# Side-chain swaps in a nanobody against a spore coat protein U/FanG domain

The target is a spore coat protein U/FanG domain-containing protein from Rhodobacterales.

Target sequence: MAALMGAMLAVAVPAHAADTVTSNLGVSAVVLDTCTLNAATALSFASIDNSAPTSQAVPGSLAVVCTSTRSGISVSLGAGENASGGTRRMISTDGNYLPYSVYADAGHSSAVAAAENIYSGDVTAAIPLVIPVYGQIPAGSYNAGLYSDTILVTLTY

Starting nanobody: QLQLVESGGGLVQAGGSLRLSCTASGRTFLMGWFRQGPGKEREFVALIVVDEGTTYYADSVKGRFTISRDNAKNTLYLQMNSLKSEDTAVYYCAAEPETPSRTPRKWYWGKGTRVTVSS

Co-folded model of the target and the binder:
Amino acid sequence: MAALMGAMLAVAVPAHAADTVTSNLGVSAVVLDTCTLNAATALSFASIDNSAPTSQAVPGSLAVVCTSTRSGISVSLGAGENASGGTRRMISTDGNYLPYSVYADAGHSSAVAAAENIYSGDVTAAIPLVIPVYGQIPAGSYNAGLYSDTILVTLTY
Amino acid sequence: QLQLVESGGGLVQAGGSLRLSCTASGRTFLMGWFRQGPGKEREFVALIVVDEGTTYYADSVKGRFTISRDNAKNTLYLQMNSLKSEDTAVYYCAAEPETPSRTPRKWYWGKGTRVTVSS
Repeated sequence: MAALMGAMLAVAVPAHAADTVTSNLGVSAVVLDTCTLNAATALSFASIDNSAPTSQAVPGSLAVVCTSTRSGISVSLGAGENASGGTRRMISTDGNYLPYSVYADAGHSSAVAAAENIYSGDVTAAIPLVIPVYGQIPAGSYNAGLYSDTILVTLTY
Repeated sequence: QLQLVESGGGLVQAGGSLRLSCTASGRTFLMGWFRQGPGKEREFVALIVVDEGTTYYADSVKGRFTISRDNAKNTLYLQMNSLKSEDTAVYYCAAEPETPSRTPRKWYWGKGTRVTVSS
């Protein structure tokens, strides 16, 4: 991720005779010293057919790129913002919940609990470390709505 | 275990183009190309995340090389344009399989295909 040099653009807009209107544009960046963690490809589920409910699974990924070769890095996933009883959930705009699970593998055999590492190991300088992330929602009938959640991803190096 | 077979190497003049192919024997999560030039260590060239289609390139090939995949044929391609003498190397196909539920650092390698760029 490239560092951004911030520029404040002042928009001079005449609102009244001789009056000036200004506003601020916030510009910020975080530059990691030797590693970057790119946002995962979103886990985007297809629409659910309540008349014929089936389980859905979707892939996503995380990418780590470091300037130096390192050993002993780890990547962990938080619980998300809507978890209950150790179960990750999405929430709709109407306040309804939809449970989901996250797996490290396409076969859904390596579940990733909150704060658990999805990856531990090495990264080689300048080579993208791509970590698979698989989401799954169980078969079921759910209230209509648009559901979302956000998981904090933490790189420790 | 996962088998990878490269083809398409050969002799080409500087400024020319060449297309490498690699066929995998099973399902893959990642596929990519690495190369090893004379007297050099193996280096990363390009990578594709199979299901998503996301690609990554080494800075030295960005804009000149294109990685792509034909899902129906389970075949990876590397289109190499504007070739330079420093692109001379043995090019290796590499992949991480989809099936094993293991950490993602288990690479499988092809035997390589030779690309020679003459001046």

All structures and effects on binding here are computed rather than measured.

## V49->T + T103->M

Carrying V49->T + T103->M, the modelled complex appears more stable than the starting one. V49 grazes target V130, and the similarly sized threonine also approaches target S61, a plausible neighbor for a hydroxyl. Position 103 has no lasting contact either way. Binder L47 now meets target P128, while binder D51 rests on target P59 and hydrogen-bonds to Y134, so the benefit may be indirect. This variant becomes the parent, the design that further swaps build on.

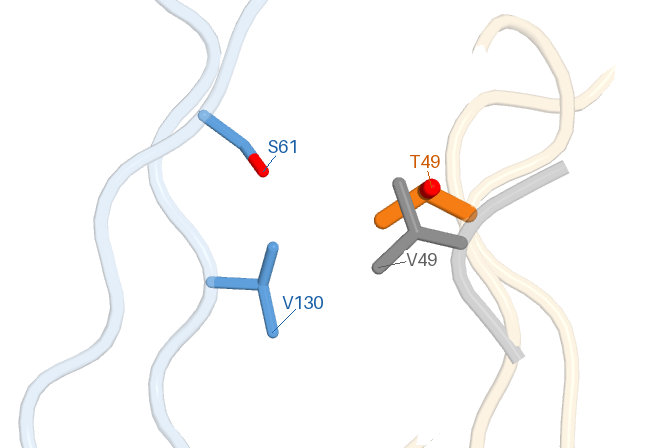
V49->T beside target S61 and V130, with the old side chain gray, the new one orange and the target blue. Each close-up shows one of several predicted models, with close polar atoms joined by dashes; the description keeps to bonds found in a majority of the models.

## L47->I + S101->R

L47->I + S101->R produces tighter predicted binding than the parent, with a shifted pose. Serine only skims the target. The long, positive arginine lies against target A104 and I118, forms a salt bridge with E116, and hydrogen-bonds to S110 and the backbone of A111 and N117. It apparently displaces binder R102, which loses its bonds to target S110 and A111. I47 touches target P128 more lightly than leucine. Both swaps carry forward.

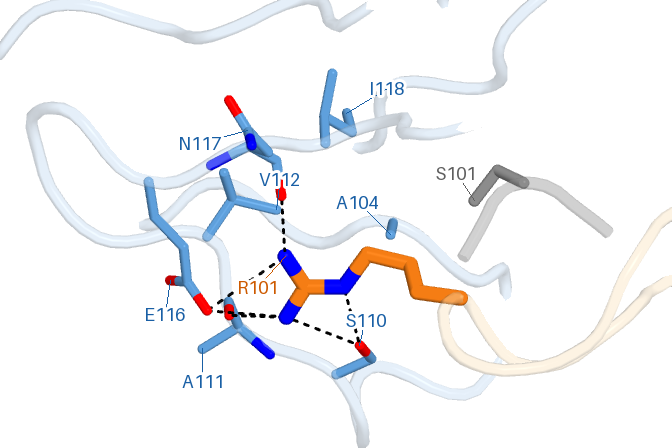
S101->R near target S110, E116 and I118, with the old binder laid onto the new pose.

## I47->L + Y56->A

With I47->L + Y56->A, predicted affinity falls sharply, and no reliable pose emerges. In the parent, the Y56 ring covers target A40, A63, P128 and V130, a nonpolar patch that alanine cannot span. Since earlier designs accommodate L47, the missing ring is the likelier cause.

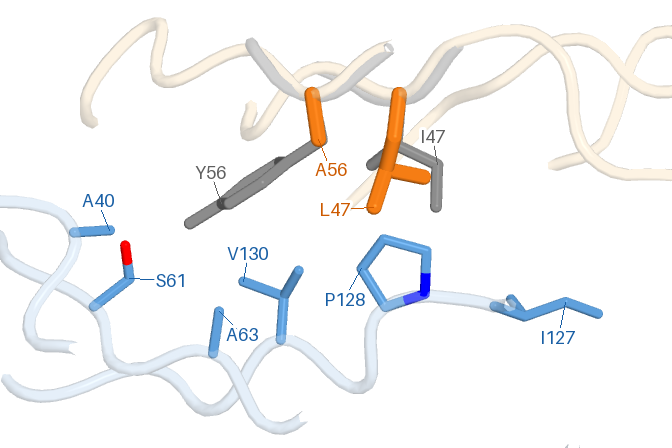
Y56->A + I47->L on the parent's pose, near target A63, P128 and V130.

## D51->E + R105->Q

What D51->E + R105->Q does to predicted binding is weaken it greatly. The parent's D51 contacts target P59 and hydrogen-bonds to Y134, while its R105 lies on target Y119 and bonds to the V130 backbone. Glutamate may overreach, and glutamine is shorter than arginine and uncharged, but without a dependable pose the cause stays open.

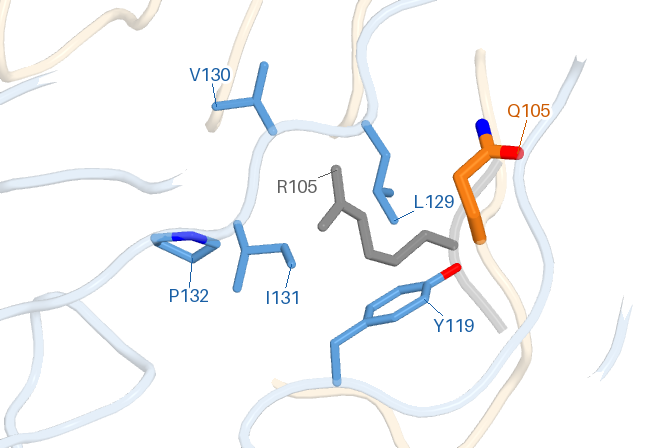
R105->Q on the parent's pose, near target Y119 and V130.

## I47->F + R101->H

Between I47->F + R101->H and the parent, the computed advantage goes heavily to the parent. The variant cannot be placed with confidence. Histidine lacks the reach and steady charge that R101 offers target E116, and phenylalanine may crowd target I127, P128 and V130, which I47 just brushes.

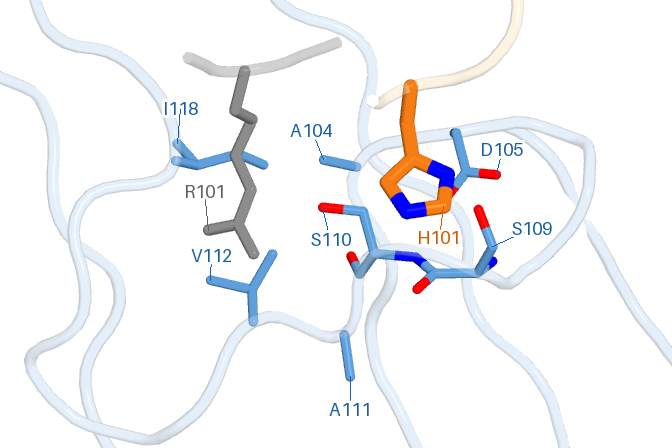
R101->H on the parent's pose, near target A104, S110 and I118.

## I47->L + T54->I + E98->P + R101->S

Against the parent, I47->L + T54->I + E98->P + R101->S is predicted to be far worse. S101 still bonds to target S110 but cannot form the salt bridge, P98 gives up glutamate's bond to the target A106 backbone, and I54 eases away from target T41. Binder D51 and E52 also lose hydrogen bonds. L47's closer fit to target P128 apparently cannot compensate.

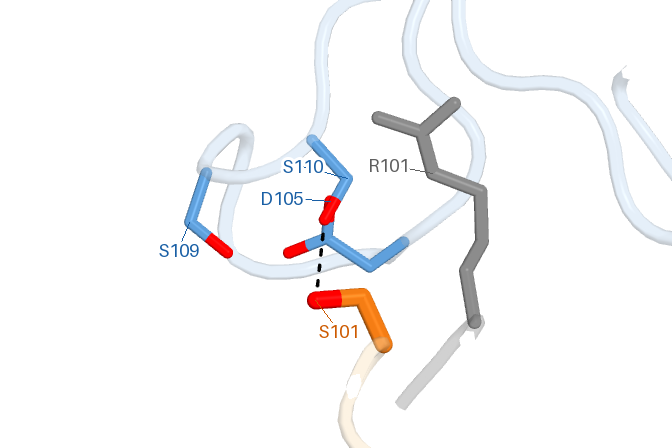
R101->S near target D105, S109 and S110, with the old binder laid onto the new pose.

## I47->L + D51->E + E98->D + R101->S

Carrying I47->L + D51->E + E98->D + R101->S, the modelled complex appears less stable than the parent's. E51 keeps target P59 but loses Y134, D98 only grazes target A106, and S101 has no lasting partner. L47 settles on target P128, and binder R102 recovers its bonds to target S110 and A111. This neighboring arginine may soften the loss of R101.

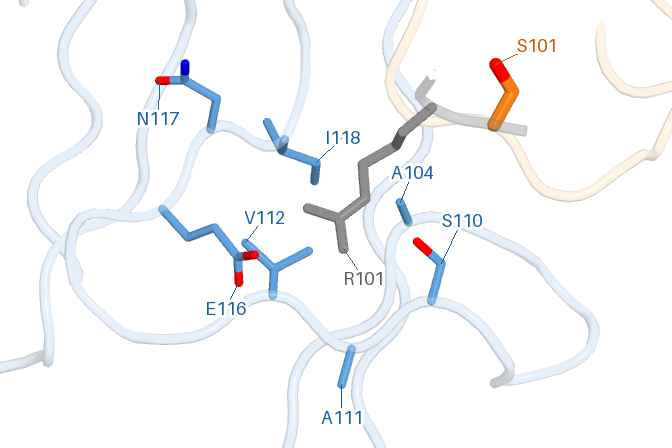
R101->S near target S110, A111 and E116.

## D51->N + E52->R + T54->I + E98->D

D51->N + E52->R + T54->I + E98->D produces much looser predicted binding than the parent, and no trustworthy pose. The parent's E52 hydrogen-bonds to the side chain and backbone of target S61. Arginine replaces that acceptor with a bulky donor, while N51 removes the charge beside target Y134. Either could hurt, though the four swaps cannot be separated.

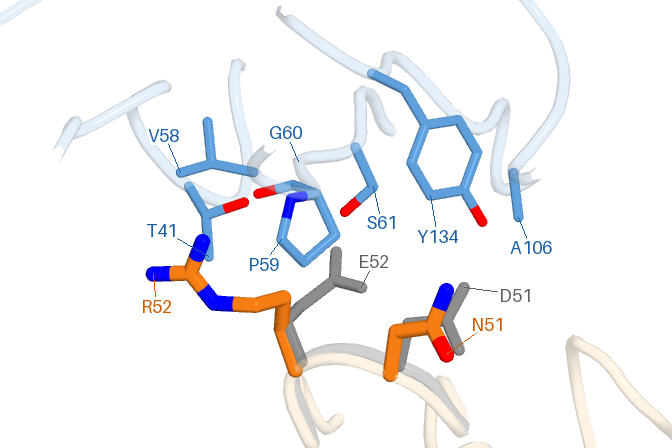
E52->R + D51->N on the parent's pose, near target P59, S61 and Y134.

## I47->T + E52->G + R101->K + R105->K

When the binder takes I47->T + E52->G + R101->K + R105->K, its predicted affinity drops steeply, and its placement is uncertain. Glycine removes the side chain that bonds to target S61, and threonine brings polarity near target I127 and P128. Lysine keeps the charge of each arginine but lacks its broad hydrogen-bonding head, so charge alone may not suffice.

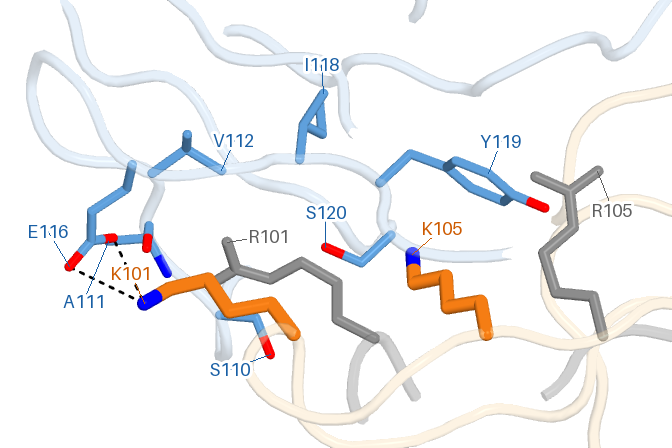
R101->K + R105->K near target S110, E116 and Y119.

## I47->L + E98->D + M103->T + P104->N

The predicted effect of I47->L + E98->D + M103->T + P104->N is to strengthen binding. P104 has no lasting contact, whereas N104 makes a backbone-to-backbone hydrogen bond with target S120 and also bonds to the D122 backbone. The shorter D98 withdraws from target D105, perhaps easing repulsion between acids, although the bond to target A106 goes. L47 rests on target P128, and T103 skims target Y119 and S120.

The arginines also trade roles: binder R101 releases target A104 and S110, and binder R102 occupies that site. This variant is the new parent.

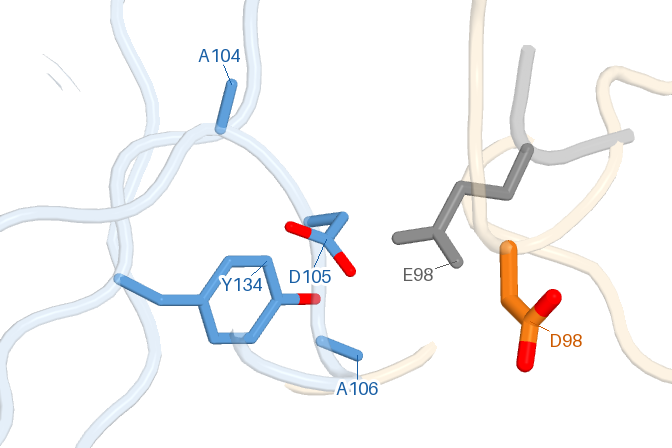
E98->D near target D105 and A106.

## T54->I + D98->P

Comparing T54->I + D98->P with the parent, predicted binding favors the parent. I54 sits more closely on target A40 and T41 than threonine does, but binder E52 loses its packing against T41. P98, like aspartate, only grazes target A106. These modest changes do not clearly explain the decline.

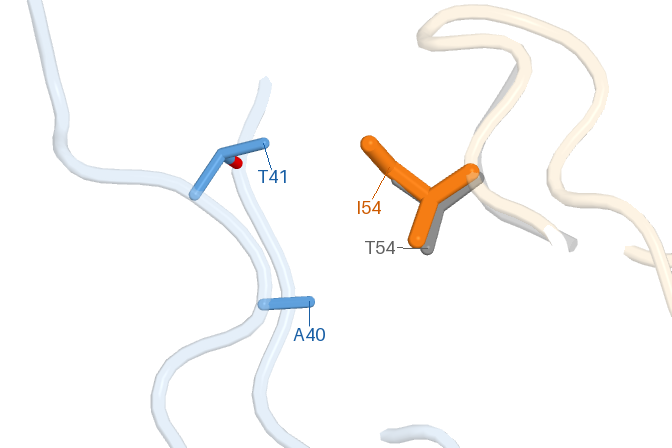
T54->I beside target A40 and T41.

## D51->S + Y56->R + R102->S + R105->G

D51->S + Y56->R + R102->S + R105->G computes as far worse than the parent, with no credible pose. The parent's R102 forms a salt bridge with target E116, lies against A104 and I118, and hydrogen-bonds to S110 and nearby backbone. Serine cannot span that site. The other swaps shorten the partners of target Y134 and Y119 and put a charge over nonpolar P128 and V130, so several losses probably add up.

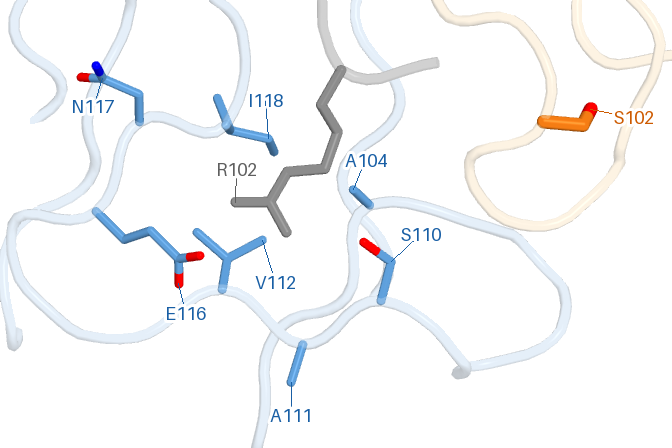
R102->S on the parent's pose, near target S110, E116 and I118.

## E52->I + P100->D

With E52->I + P100->D, the complex is predicted to be less stable than the parent's. I52 contacts target T41, P59 and G60 but cannot supply glutamate's hydrogen bonds to T41 and S61. Position 100 leaves target P132 for D105, setting acid against acid. Binder D51 and R105 also lose contacts, and new ones from binder N104 seem insufficient to offset this.

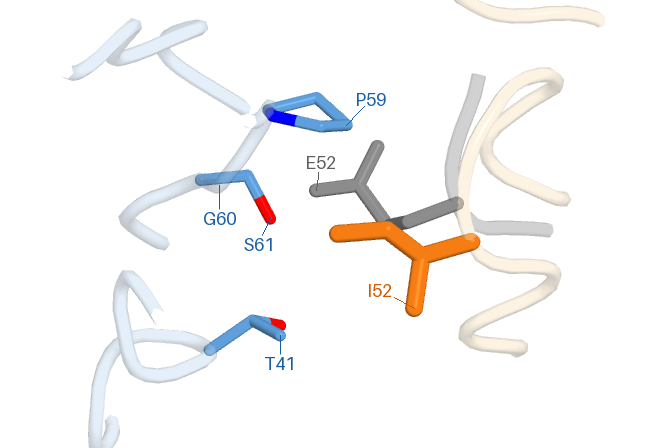
E52->I near target T41, P59, G60 and S61.

## F29->E + T49->V

Relative to the parent, F29->E + T49->V gives far looser modelled binding. F29 covers target V130 and P132. Glutamate instead meets target Y134 and bonds to the A106 backbone. Position 49 keeps the same light contacts, so losing the ring is the more visible explanation, though V49 may contribute.

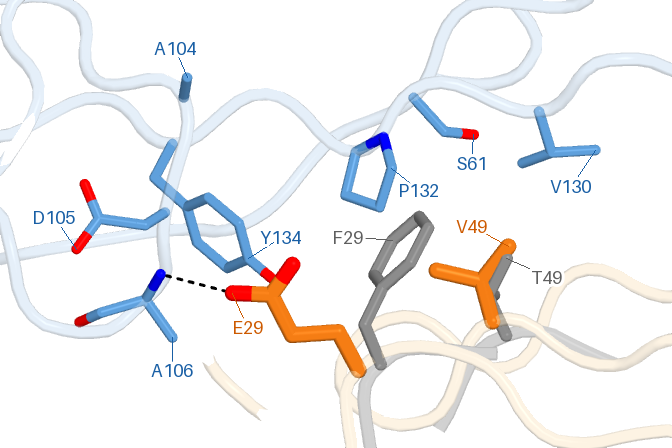
F29->E + T49->V near target S61, A106, V130 and P132.

## E52->T + D98->P

Under E52->T + D98->P, predicted affinity holds about steady. T52 rests on target T41 and P59 without glutamate's hydrogen bonds, and P98 loses aspartate's light contacts. New bonds from binder T54 to target T41, and from the binder P100 backbone to target S110, may compensate. E52 is therefore replaceable in this setting, but the parent is kept.

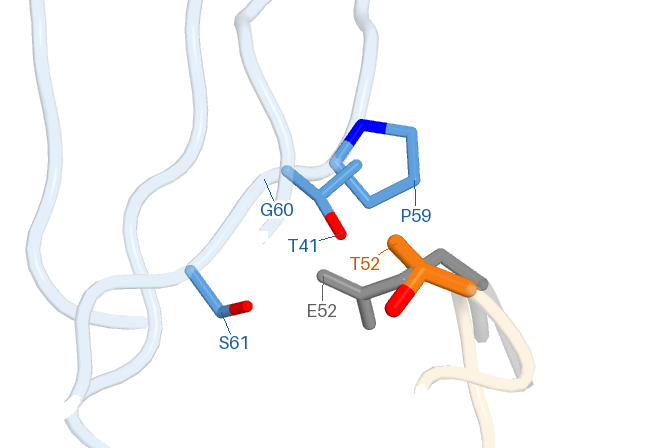
E52->T near target T41, P59 and S61.

## N104->P + W107->Y

N104->P + W107->Y is expected to weaken binding greatly. Proline touches target G121, but asparagine's bonds to S120 and D122 disappear. Proline has no backbone NH to donate and restricts the loop's shape. Neither residue at 107 holds a target contact, which points toward position 104 without excluding a structural role for W107.

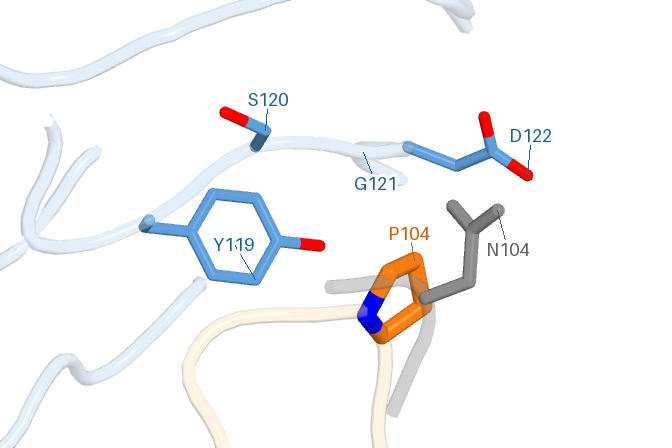
N104->P near target S120, G121 and D122.

## F29->I + L30->F

For F29->I + L30->F versus the parent, the parent has a large predicted advantage. I29 keeps target P132 but loses V130, while F30 meets V130 just as leucine does. Binder L47, D51 and P100 also lose packing. Moving the ring one position along apparently spoils the fit, even though both residues remain hydrophobic.

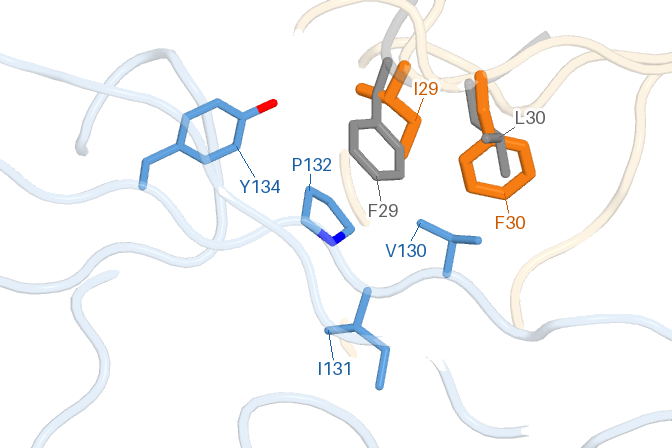
F29->I + L30->F near target V130 and P132.

## The resulting design

The best design is the I47->L + E98->D + M103->T + P104->N variant. It differs from the start by V49->T + E98->D + S101->R + P104->N, has a confidently modelled interface, and is predicted to bind far better.

Final sequence: QLQLVESGGGLVQAGGSLRLSCTASGRTFLMGWFRQGPGKEREFVALITVDEGTTYYADSVKGRFTISRDNAKNTLYLQMNSLKSEDTAVYYCAAEPDTPRRTNRKWYWGKGTRVTVSS

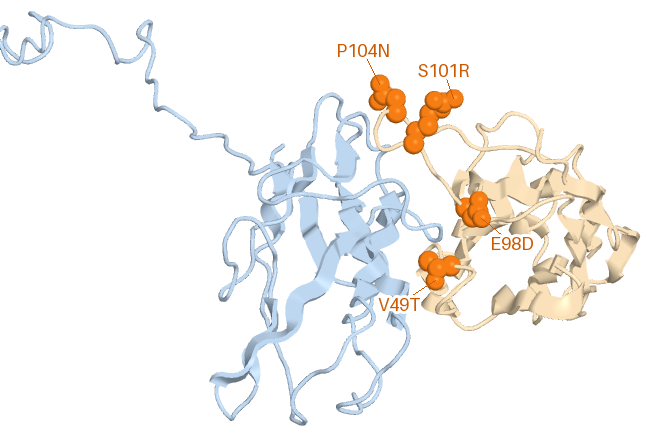
The final complex, with the target pale blue, the binder pale orange and side chains that differ from the start as orange spheres.

## What this target wants

The predictions favor well-fitted hydrophobic cover over target I127, P128, V130 and P132. Binder F29 and Y56 supply aromatic rings, supported by L30, F34, F44 and L47.

Around that patch, they favor precise polar contacts. An arginine reaches target S110 and E116, a role held by binder R102 in the final design. Binder N104 bonds to the target backbone at S120 and D122, and binder R105 spans target Y119 and V130. Binder D51 suits target Y134, while binder position 52 takes glutamate, or threonine when paired with P98.

Most evidence comes from combined swaps, but the predictions argue against removing the rings at binder positions 29 and 56, replacing D51 or the loop arginines, returning proline to 104, or pressing an acid against target D105.